The target was cyanophycinase from Chloroflexota.

Target sequence: MLNNIFLVGGGEFKKECTNMDTWVLDKTNSVDPLVAIVPTAASHESPHKAAENGCSHFEQIGAKTTVPMILNRLDAFNEYKLNQLSQADLIYFTGGNPQHLLDTITGTPIEAVLKQGLKNGVIVAGSSAGAMIMGSDMRYQGWRKSLGICDRLAVLPHHENSNPESVLKNFSDKLKSGLNMIGLSASTGVFIDNGKGNVLGNGIVTTYRLNEYNQFRSGEQFQY

Starting minibinder sequence: MINIEDYLSPKEIQFLREVIEKHKGKIPPEDLFFAAMDKGFSPDFYNKNGELASLMEQIKELLK

Modelled complex:
Amino acid sequence: MLNNIFLVGGGEFKKECTNMDTWVLDKTNSVDPLVAIVPTAASHESPHKAAENGCSHFEQIGAKTTVPMILNRLDAFNEYKLNQLSQADLIYFTGGNPQHLLDTITGTPIEAVLKQGLKNGVIVAGSSAGAMIMGSDMRYQGWRKSLGICDRLAVLPHHENSNPESVLKNFSDKLKSGLNMIGLSASTGVFIDNGKGNVLGNGIVTTYRLNEYNQFRSGEQFQY
Amino acid sequence: MINIEDYLSPKEIQFLREVIEKHKGKIPPEDLFFAAMDKGFSPDFYNKNGELASLMEQIKELLK
Repeated sequence: MLNNIFLVGGGEFKKECTNMDTWVLDKTNSVDPLVAIVPTAASHESPHKAAENGCSHFEQIGAKTTVPMILNRLDAFNEYKLNQLSQADLIYFTGGNPQHLLDTITGTPIEAVLKQGLKNGVIVAGSSAGAMIMGSDMRYQGWRKSLGICDRLAVLPHHENSNPESVLKNFSDKLKSGLNMIGLSASTGVFIDNGKGNVLGNGIVTTYRLNEYNQFRSGEQFQY
Repeated sequence: MINIEDYLSPKEIQFLREVIEKHKGKIPPEDLFFAAMDKGFSPDFYNKNGELASLMEQIKELLK
């Protein structure tokens, strides 16, 4: 069963995310949780600022932070940065460019660290681009394969104003082929635990399967 | 009155002009999001435009 995955629709590290992120930190079962902020998706914008924002946010809610500054594929083989990841209780991929994030970590030791971490109770989180890569497929300059941590899933971030019926029509072929989709509002997320999605944050989560959609708010659960 | 160059790059401005023209001044949010994805913009591009939503009439005038 899929476990310890935290998907956020965007707007990470803002005050609106505090209650959601606190709830998720409690799931680490650590009295002194360490959060690794991975700004890879922001490599061609302001990765250091993204990291600073993440550190400030999680430190305000009682976590320690570390920043494995992975900006390119060479960094993804760096033993020191791999060790930073393996020591974390929560690994958080920021938003930015999802294709760059995938290109940087696919086929590198990072994948093994994530898989082993999930087995050991580490939470793997991503917001926006970081959430998109966790599925099997993502919509970015066409349809692309992603990491496949979440089977038969595409994540649609920043979904708060999208019309679900339009989304069903636009992607009917993919939905009919067995790809499921989850639309995540900004400052809103899903924590996947024992095959169930726990909805958190201030917005709506929309699930798409075949020709139907369902919508959920904070405190509600759905079968993954 | 806003100065759009304080919020948007030249590439973002050009993209918005093309999308506004294609949709005749009305663009559904999902269409804007996926159009941005097809152009290779960050998924976070929508947040920037959402912050500008209250100024949308002024943005349309600037882009005429």

All structures and binding outcomes described here were predicted by computation rather than measured.

## Step 1: Positions 30 and 39

E30->N/K39->S changed the binder's second helix. E30 had rested against target S162, N163 and S166, hydrogen bonding to S166 and the N163 backbone, while K39 only grazed target Q141.

The modelled interface deteriorated, so the starting design remained the running best. N30 kept the backbone bond but hydrogen bonded to target S162 instead of S166, and S39 stayed peripheral. Losing the negative charge may have mattered, although the two changes could not be separated.

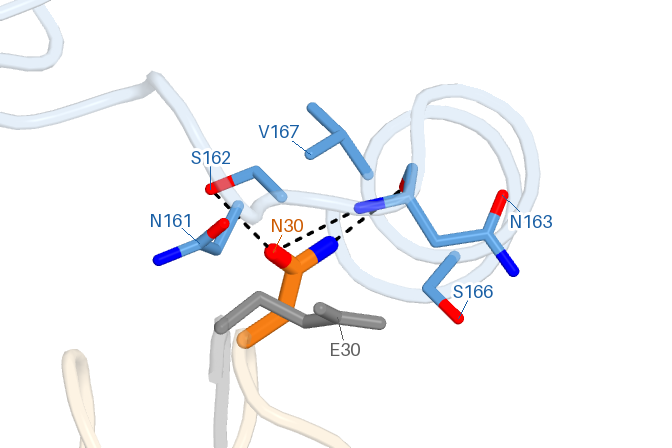
E30->N near target S162, N163 and S166, with the old side chain gray, the new one orange and target residues blue. In every panel, a dashed line is a polar contact in that particular model; the text goes by what most predictions agree on, which may be fewer bonds.

## Step 2: Positions 38 and 41

D38->E/F41->P lengthened an acid that formed a salt bridge with target R139 and replaced a loop residue that brushed target Y140.

The modelled interface deteriorated sharply, with no reliable placement of the binder. Glutamate may have misaligned the salt bridge, or proline may have distorted the loop.

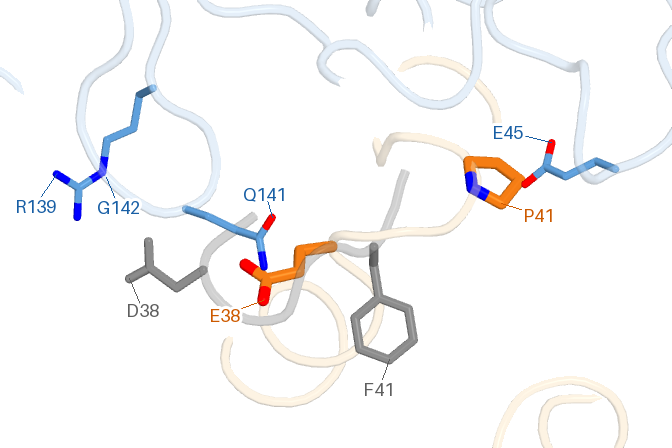
D38->E/F41->P overlaid on the earlier pose, near target R139, Q141 and G142.

## Step 3: Position 33

F33->I replaced an aromatic ring in the second helix that lay against target P157.

The modelled interface deteriorated. I33 contacted target H158 instead, and although binder M37 and P43 gained packing, binder E30 lost both hydrogen bonds. The shorter, branched side chain probably shifted how the helix sat.

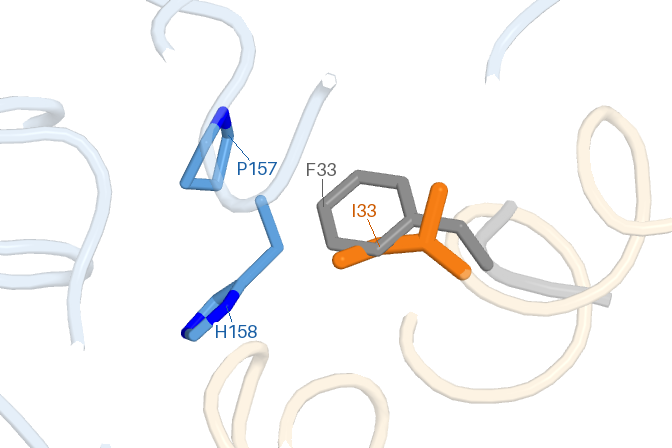
F33->I beside target P157 and H158.

## Step 4: Position 30

E30->D shortened the acid facing target S162, N163 and S166.

The modelled interface was essentially unchanged, and E30 was retained. D30 lost target S166 but hydrogen bonded to S162 and the N163 backbone, while binder F41 gained a backbone bond to target Y140. Asparagine had made similar bonds at position 30, suggesting that charge mattered more than length.

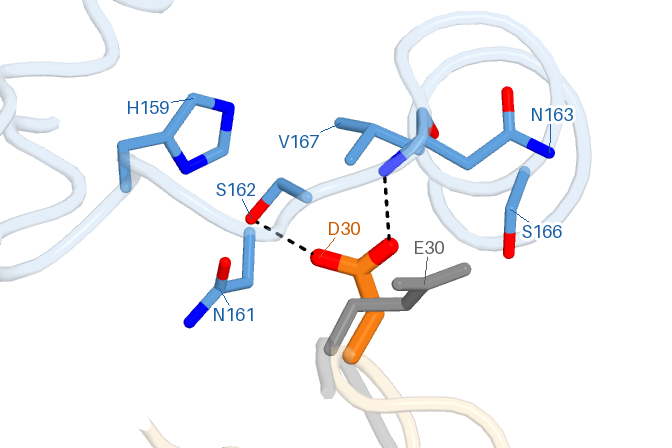
E30->D beside target S162, N163 and S166.

## Step 5: Position 38

D38->Y put an aromatic ring in place of the salt-bridge partner of target R139.

This change alone made the modelled interface deteriorate severely, leaving no dependable bound structure. Tyrosine, being neutral, could not replace the charge pairing and was perhaps too bulky.

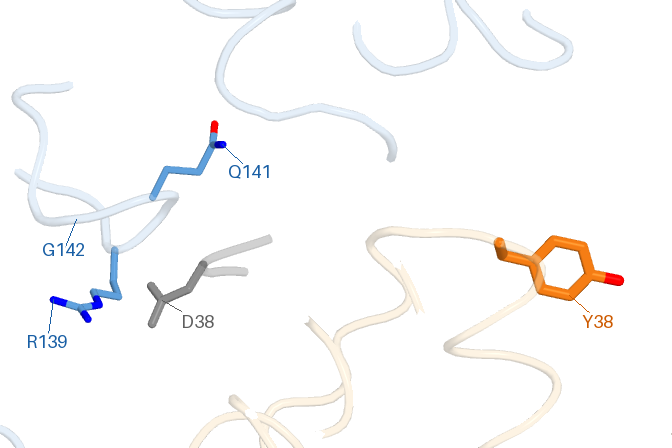
D38->Y overlaid on the earlier pose, near target R139, Q141 and G142.

## Step 6: Positions 37 and 60

Next came M37->L/K60->E. In the second helix, M37 had leaned on target Y140 and shared a backbone hydrogen bond with Q141. Binder K60, in the third helix, had no persistent target contact.

The modelled interface improved, and both changes entered the running best. L37 preserved methionine's contacts and E60 found no steady partner, so contacts did not explain the gain. Leucine's lower flexibility or the binder's more negative charge may have helped.

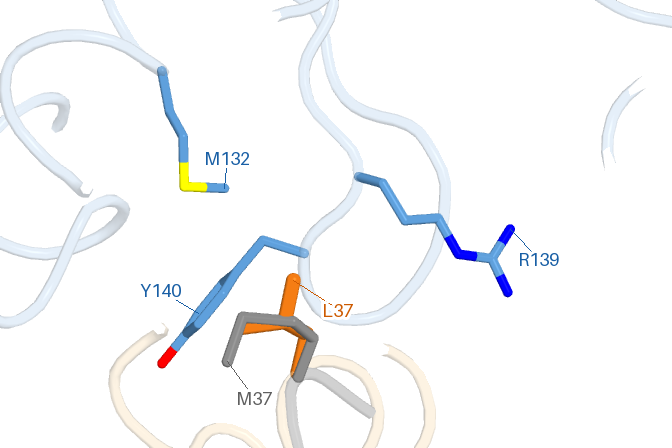
M37->L beside target M132, R139 and Y140.

## Step 7: Positions 31 and 43

D31->Q/P43->Y altered a helix residue hydrogen bonded to target N170 and a loop proline nestled against target P98, A129 and M132.

Compared with the new running best, the modelled interface deteriorated greatly, and the binder's position became uncertain. Tyrosine plausibly overfilled the proline's niche, though Q31 could also have contributed.

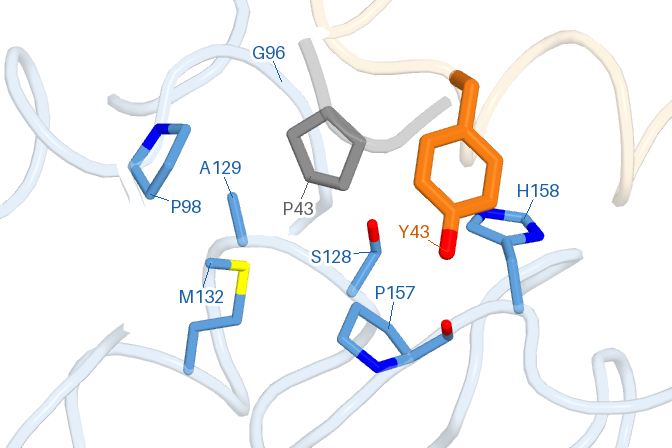
P43->Y overlaid on the earlier pose, near target P98, A129 and M132.

## Step 8: Positions 31 and 40

D31->E/G40->M extended the acid bonded to target N170 and replaced a loop glycine whose backbone hydrogen bonded to target Y140.

A large deterioration of the modelled interface followed, with no convincing arrangement of the complex. Glycine allows backbone angles that other residues resist, so methionine may have strained the loop, but its effect was not isolated.

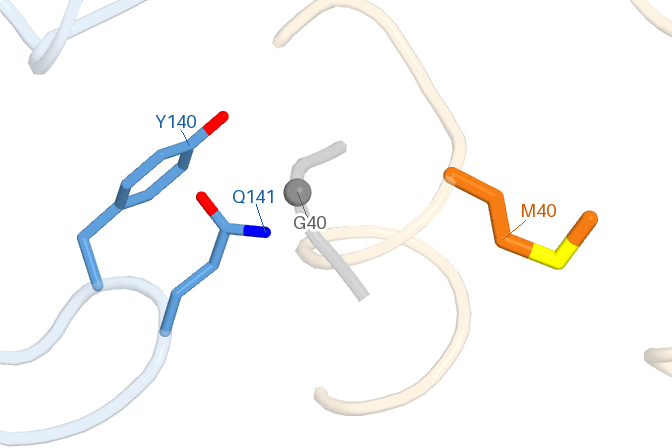
G40->M overlaid on the earlier pose, near target Y140 and Q141.

## Step 9: Position 33

F33->D exchanged the ring resting on target P157 for a small acid.

The modelled interface deteriorated drastically, and no trustworthy binding geometry emerged. Aspartate likely sacrificed nonpolar packing while placing a charge where it was costly to bury.

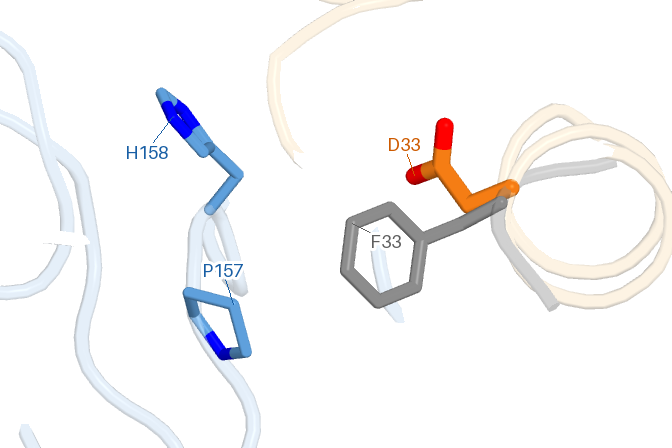
F33->D near target P157 and H158.

## Step 10: Positions 29 and 33

P29->H/F33->Y changed two helix residues that touched target N161 and P157, respectively.

Here the modelled interface deteriorated. H29 reached target S162 as well as N161, and Y33 hydrogen bonded to the target P157 backbone, but binder D31 lost its bond to target N170. The new contacts apparently did not repay that loss and the loss of phenylalanine's packing, although neither change was tested alone.

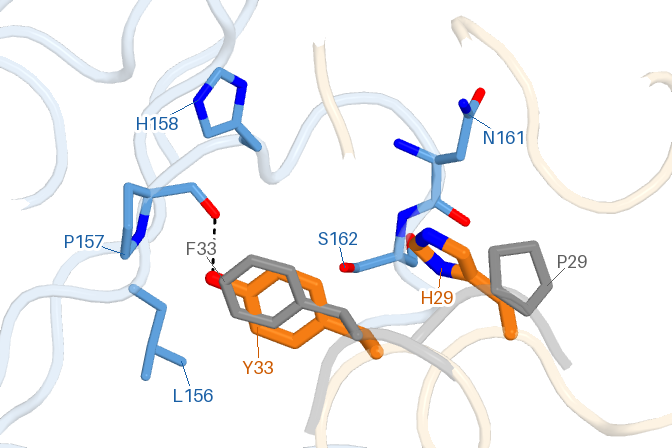
P29->H/F33->Y beside target P157, N161 and S162.

## Step 11: Position 30

E30->I placed a nonpolar side chain where glutamate had hydrogen bonded to target N163 and S166.

The modelled interface deteriorated steeply. I30 touched target S162 and V167 but formed no hydrogen bonds. Together with the asparagine and aspartate variants, this suggested that the polar patch preferred an acid.

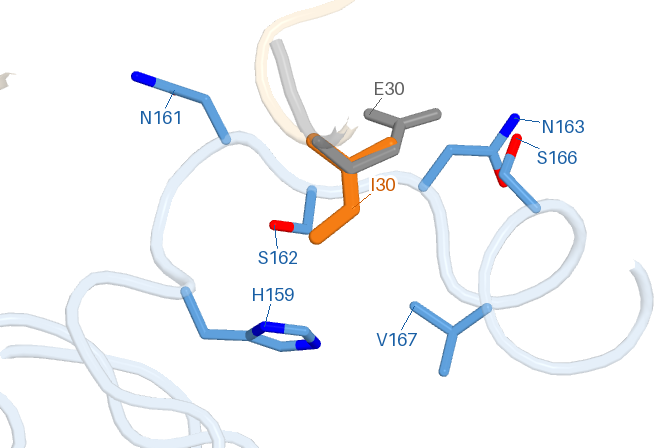
E30->I among target S162, N163, S166 and V167.

## Step 12: Positions 31 and 38

D31->E/D38->N lengthened the hydrogen-bond partner of target N170 and neutralized the salt-bridge partner of target R139.

With this pair, the modelled interface deteriorated. E31 held no lasting contact, and N38 merely skimmed target R139, Q141 and G142. Either lost interaction could have been responsible.

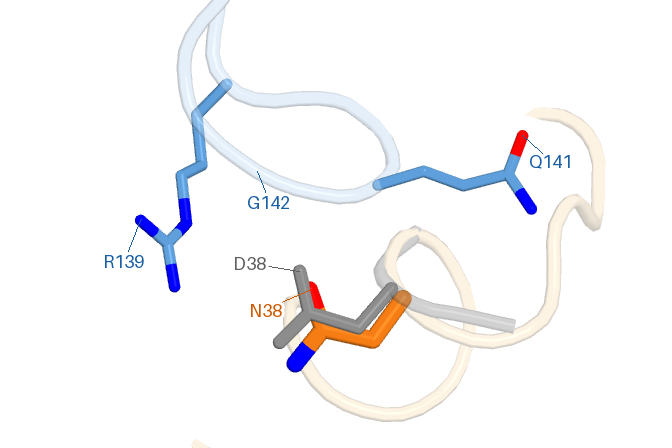
D38->N beside target R139, Q141 and G142.

## Step 13: Position 43

P43->H replaced only the loop proline seated against target P98, A129 and M132.

The modelled interface deteriorated heavily, and the binder could not be placed with confidence. As with tyrosine, a larger ring probably fitted this compact nonpolar site poorly, and the loop may have missed proline's rigidity.

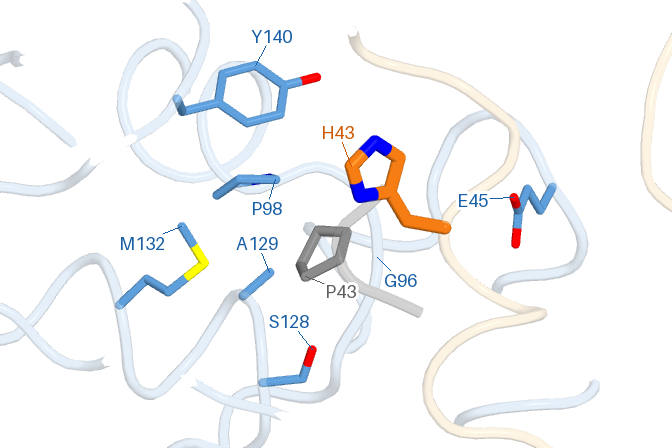
P43->H overlaid on the earlier pose, near target P98, A129 and M132.

## Step 14: Position 47

N47->D turned an amide in the binder's first strand, which lay against target H158, into a similarly sized acid.

The modelled interface improved greatly, and D47 joined L37 and E60 in the running best. D47 left target H158 and formed a backbone hydrogen bond with target S46. Elsewhere, binder F33 reached target H158, D38 bonded to the target G142 backbone, and S42 switched its bond from target G96 to N97. Binder P29 and P43 lost contact with target N161 and M132, respectively. Because D47's new bond used its backbone, the acid probably helped indirectly, by reseating the binder.

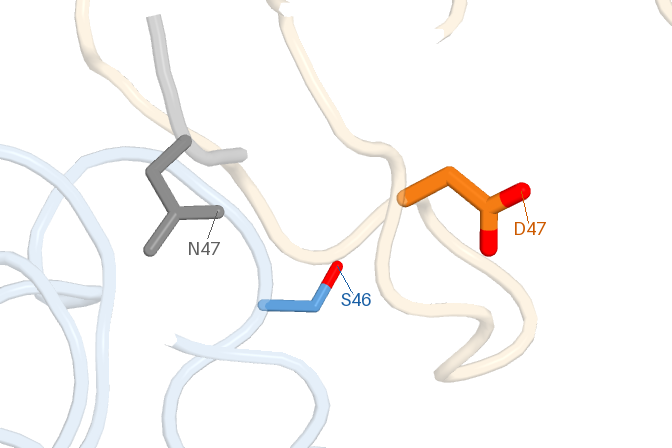
N47->D near target S46, with the old binder overlaid on the new pose.

## Step 15: Position 30

E30->D was repeated on the new running best, where E30 still contacted target S162, N163 and S166.

The modelled interface held roughly steady, and E30 stayed. D30 again bonded to target S162 and the N163 backbone, while binder D31 and S54 gained hydrogen bonds to target S166 and H158, respectively. Either acid seemed adequate here.

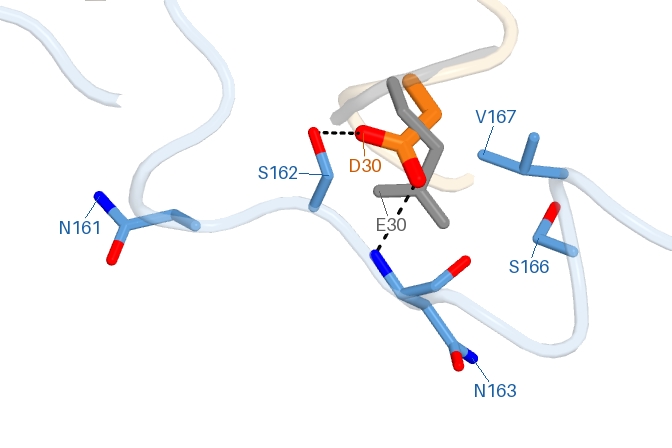
E30->D near target S162, N163 and S166.

## Step 16: Positions 39 and 47

K39->Q/D47->N changed the lysine that grazed target Q141 and restored asparagine where the binder's backbone bonded to target S46.

The modelled interface deteriorated sharply. Q39 remained marginal, while N47 returned to target H158 and the other contact shifts of step 14 reversed. Since that step had isolated position 47, losing aspartate was the likely cause.

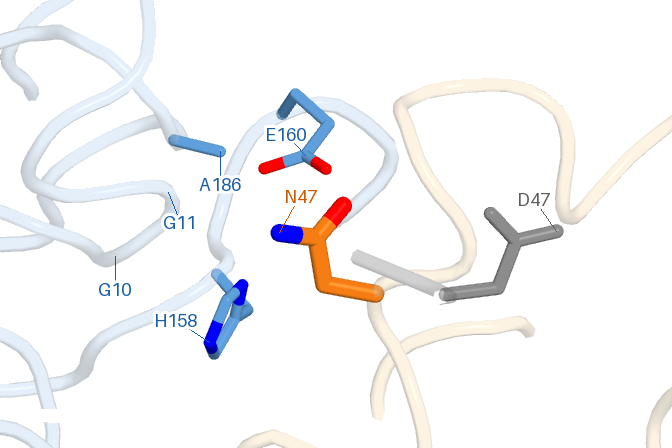
D47->N near target H158 and E160, with the old binder overlaid on the new pose.

## Step 17: Positions 52 and 53

L52->S/A53->S put two serines in the binder's second strand. L52 had covered target G11 and E12, whereas A53 had no stable partner.

The modelled interface deteriorated, and neither change was kept. S52 made a backbone hydrogen bond to target K14, and S53 remained unengaged. Binder D44 and Y46 gained packing against target G95, but binder E30, F45 and K48 each lost an interaction. Removing leucine's bulk may have loosened this region, though the effect of S53 was not separated.

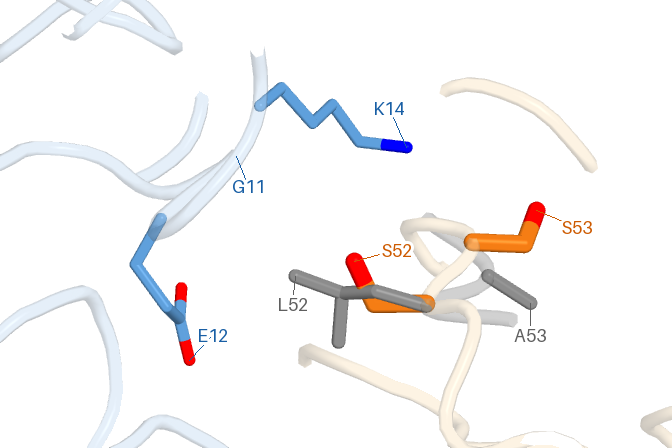
L52->S/A53->S beside target G11, E12 and K14.

## What the predictions favored

The best design overall carried M37->L/N47->D/K60->E. Its modelled interface was confidently predicted and greatly improved over the start.

Final sequence: MINIEDYLSPKEIQFLREVIEKHKGKIPPEDLFFAALDKGFSPDFYDKNGELASLMEQIEELLK

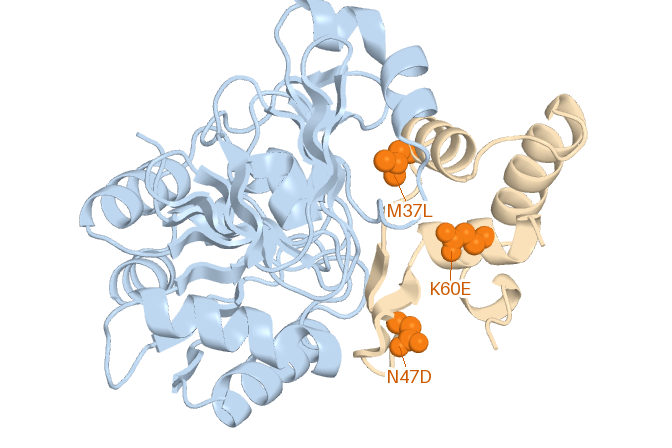
The final complex, with the target pale blue, the binder pale orange and the side chains changed by M37->L/N47->D/K60->E as orange spheres.

Along the binder's second helix, the predictions favored an acid at 30 facing target S162 and N163, phenylalanine at 33 against target P157 and H158, and aspartate at 38 paired with target R139. Beyond the helix, they favored proline at 43 against target P98 and aspartate at 47, which brought the largest gain.

Support for binder D31, L37, G40, L52 and E60 came only from paired changes. Binder F34, D44 and Y46 were never varied but also carried the modelled interface: F34 lay against target R139, L156 and F171, D44 hydrogen bonded to target G96, S128 and H158, and Y46 bonded to target E12.

The predictions argued against a nonpolar residue at 30, a smaller or charged one at 33, bulky rings at 38 or 43, and neutralizing the acid at 47.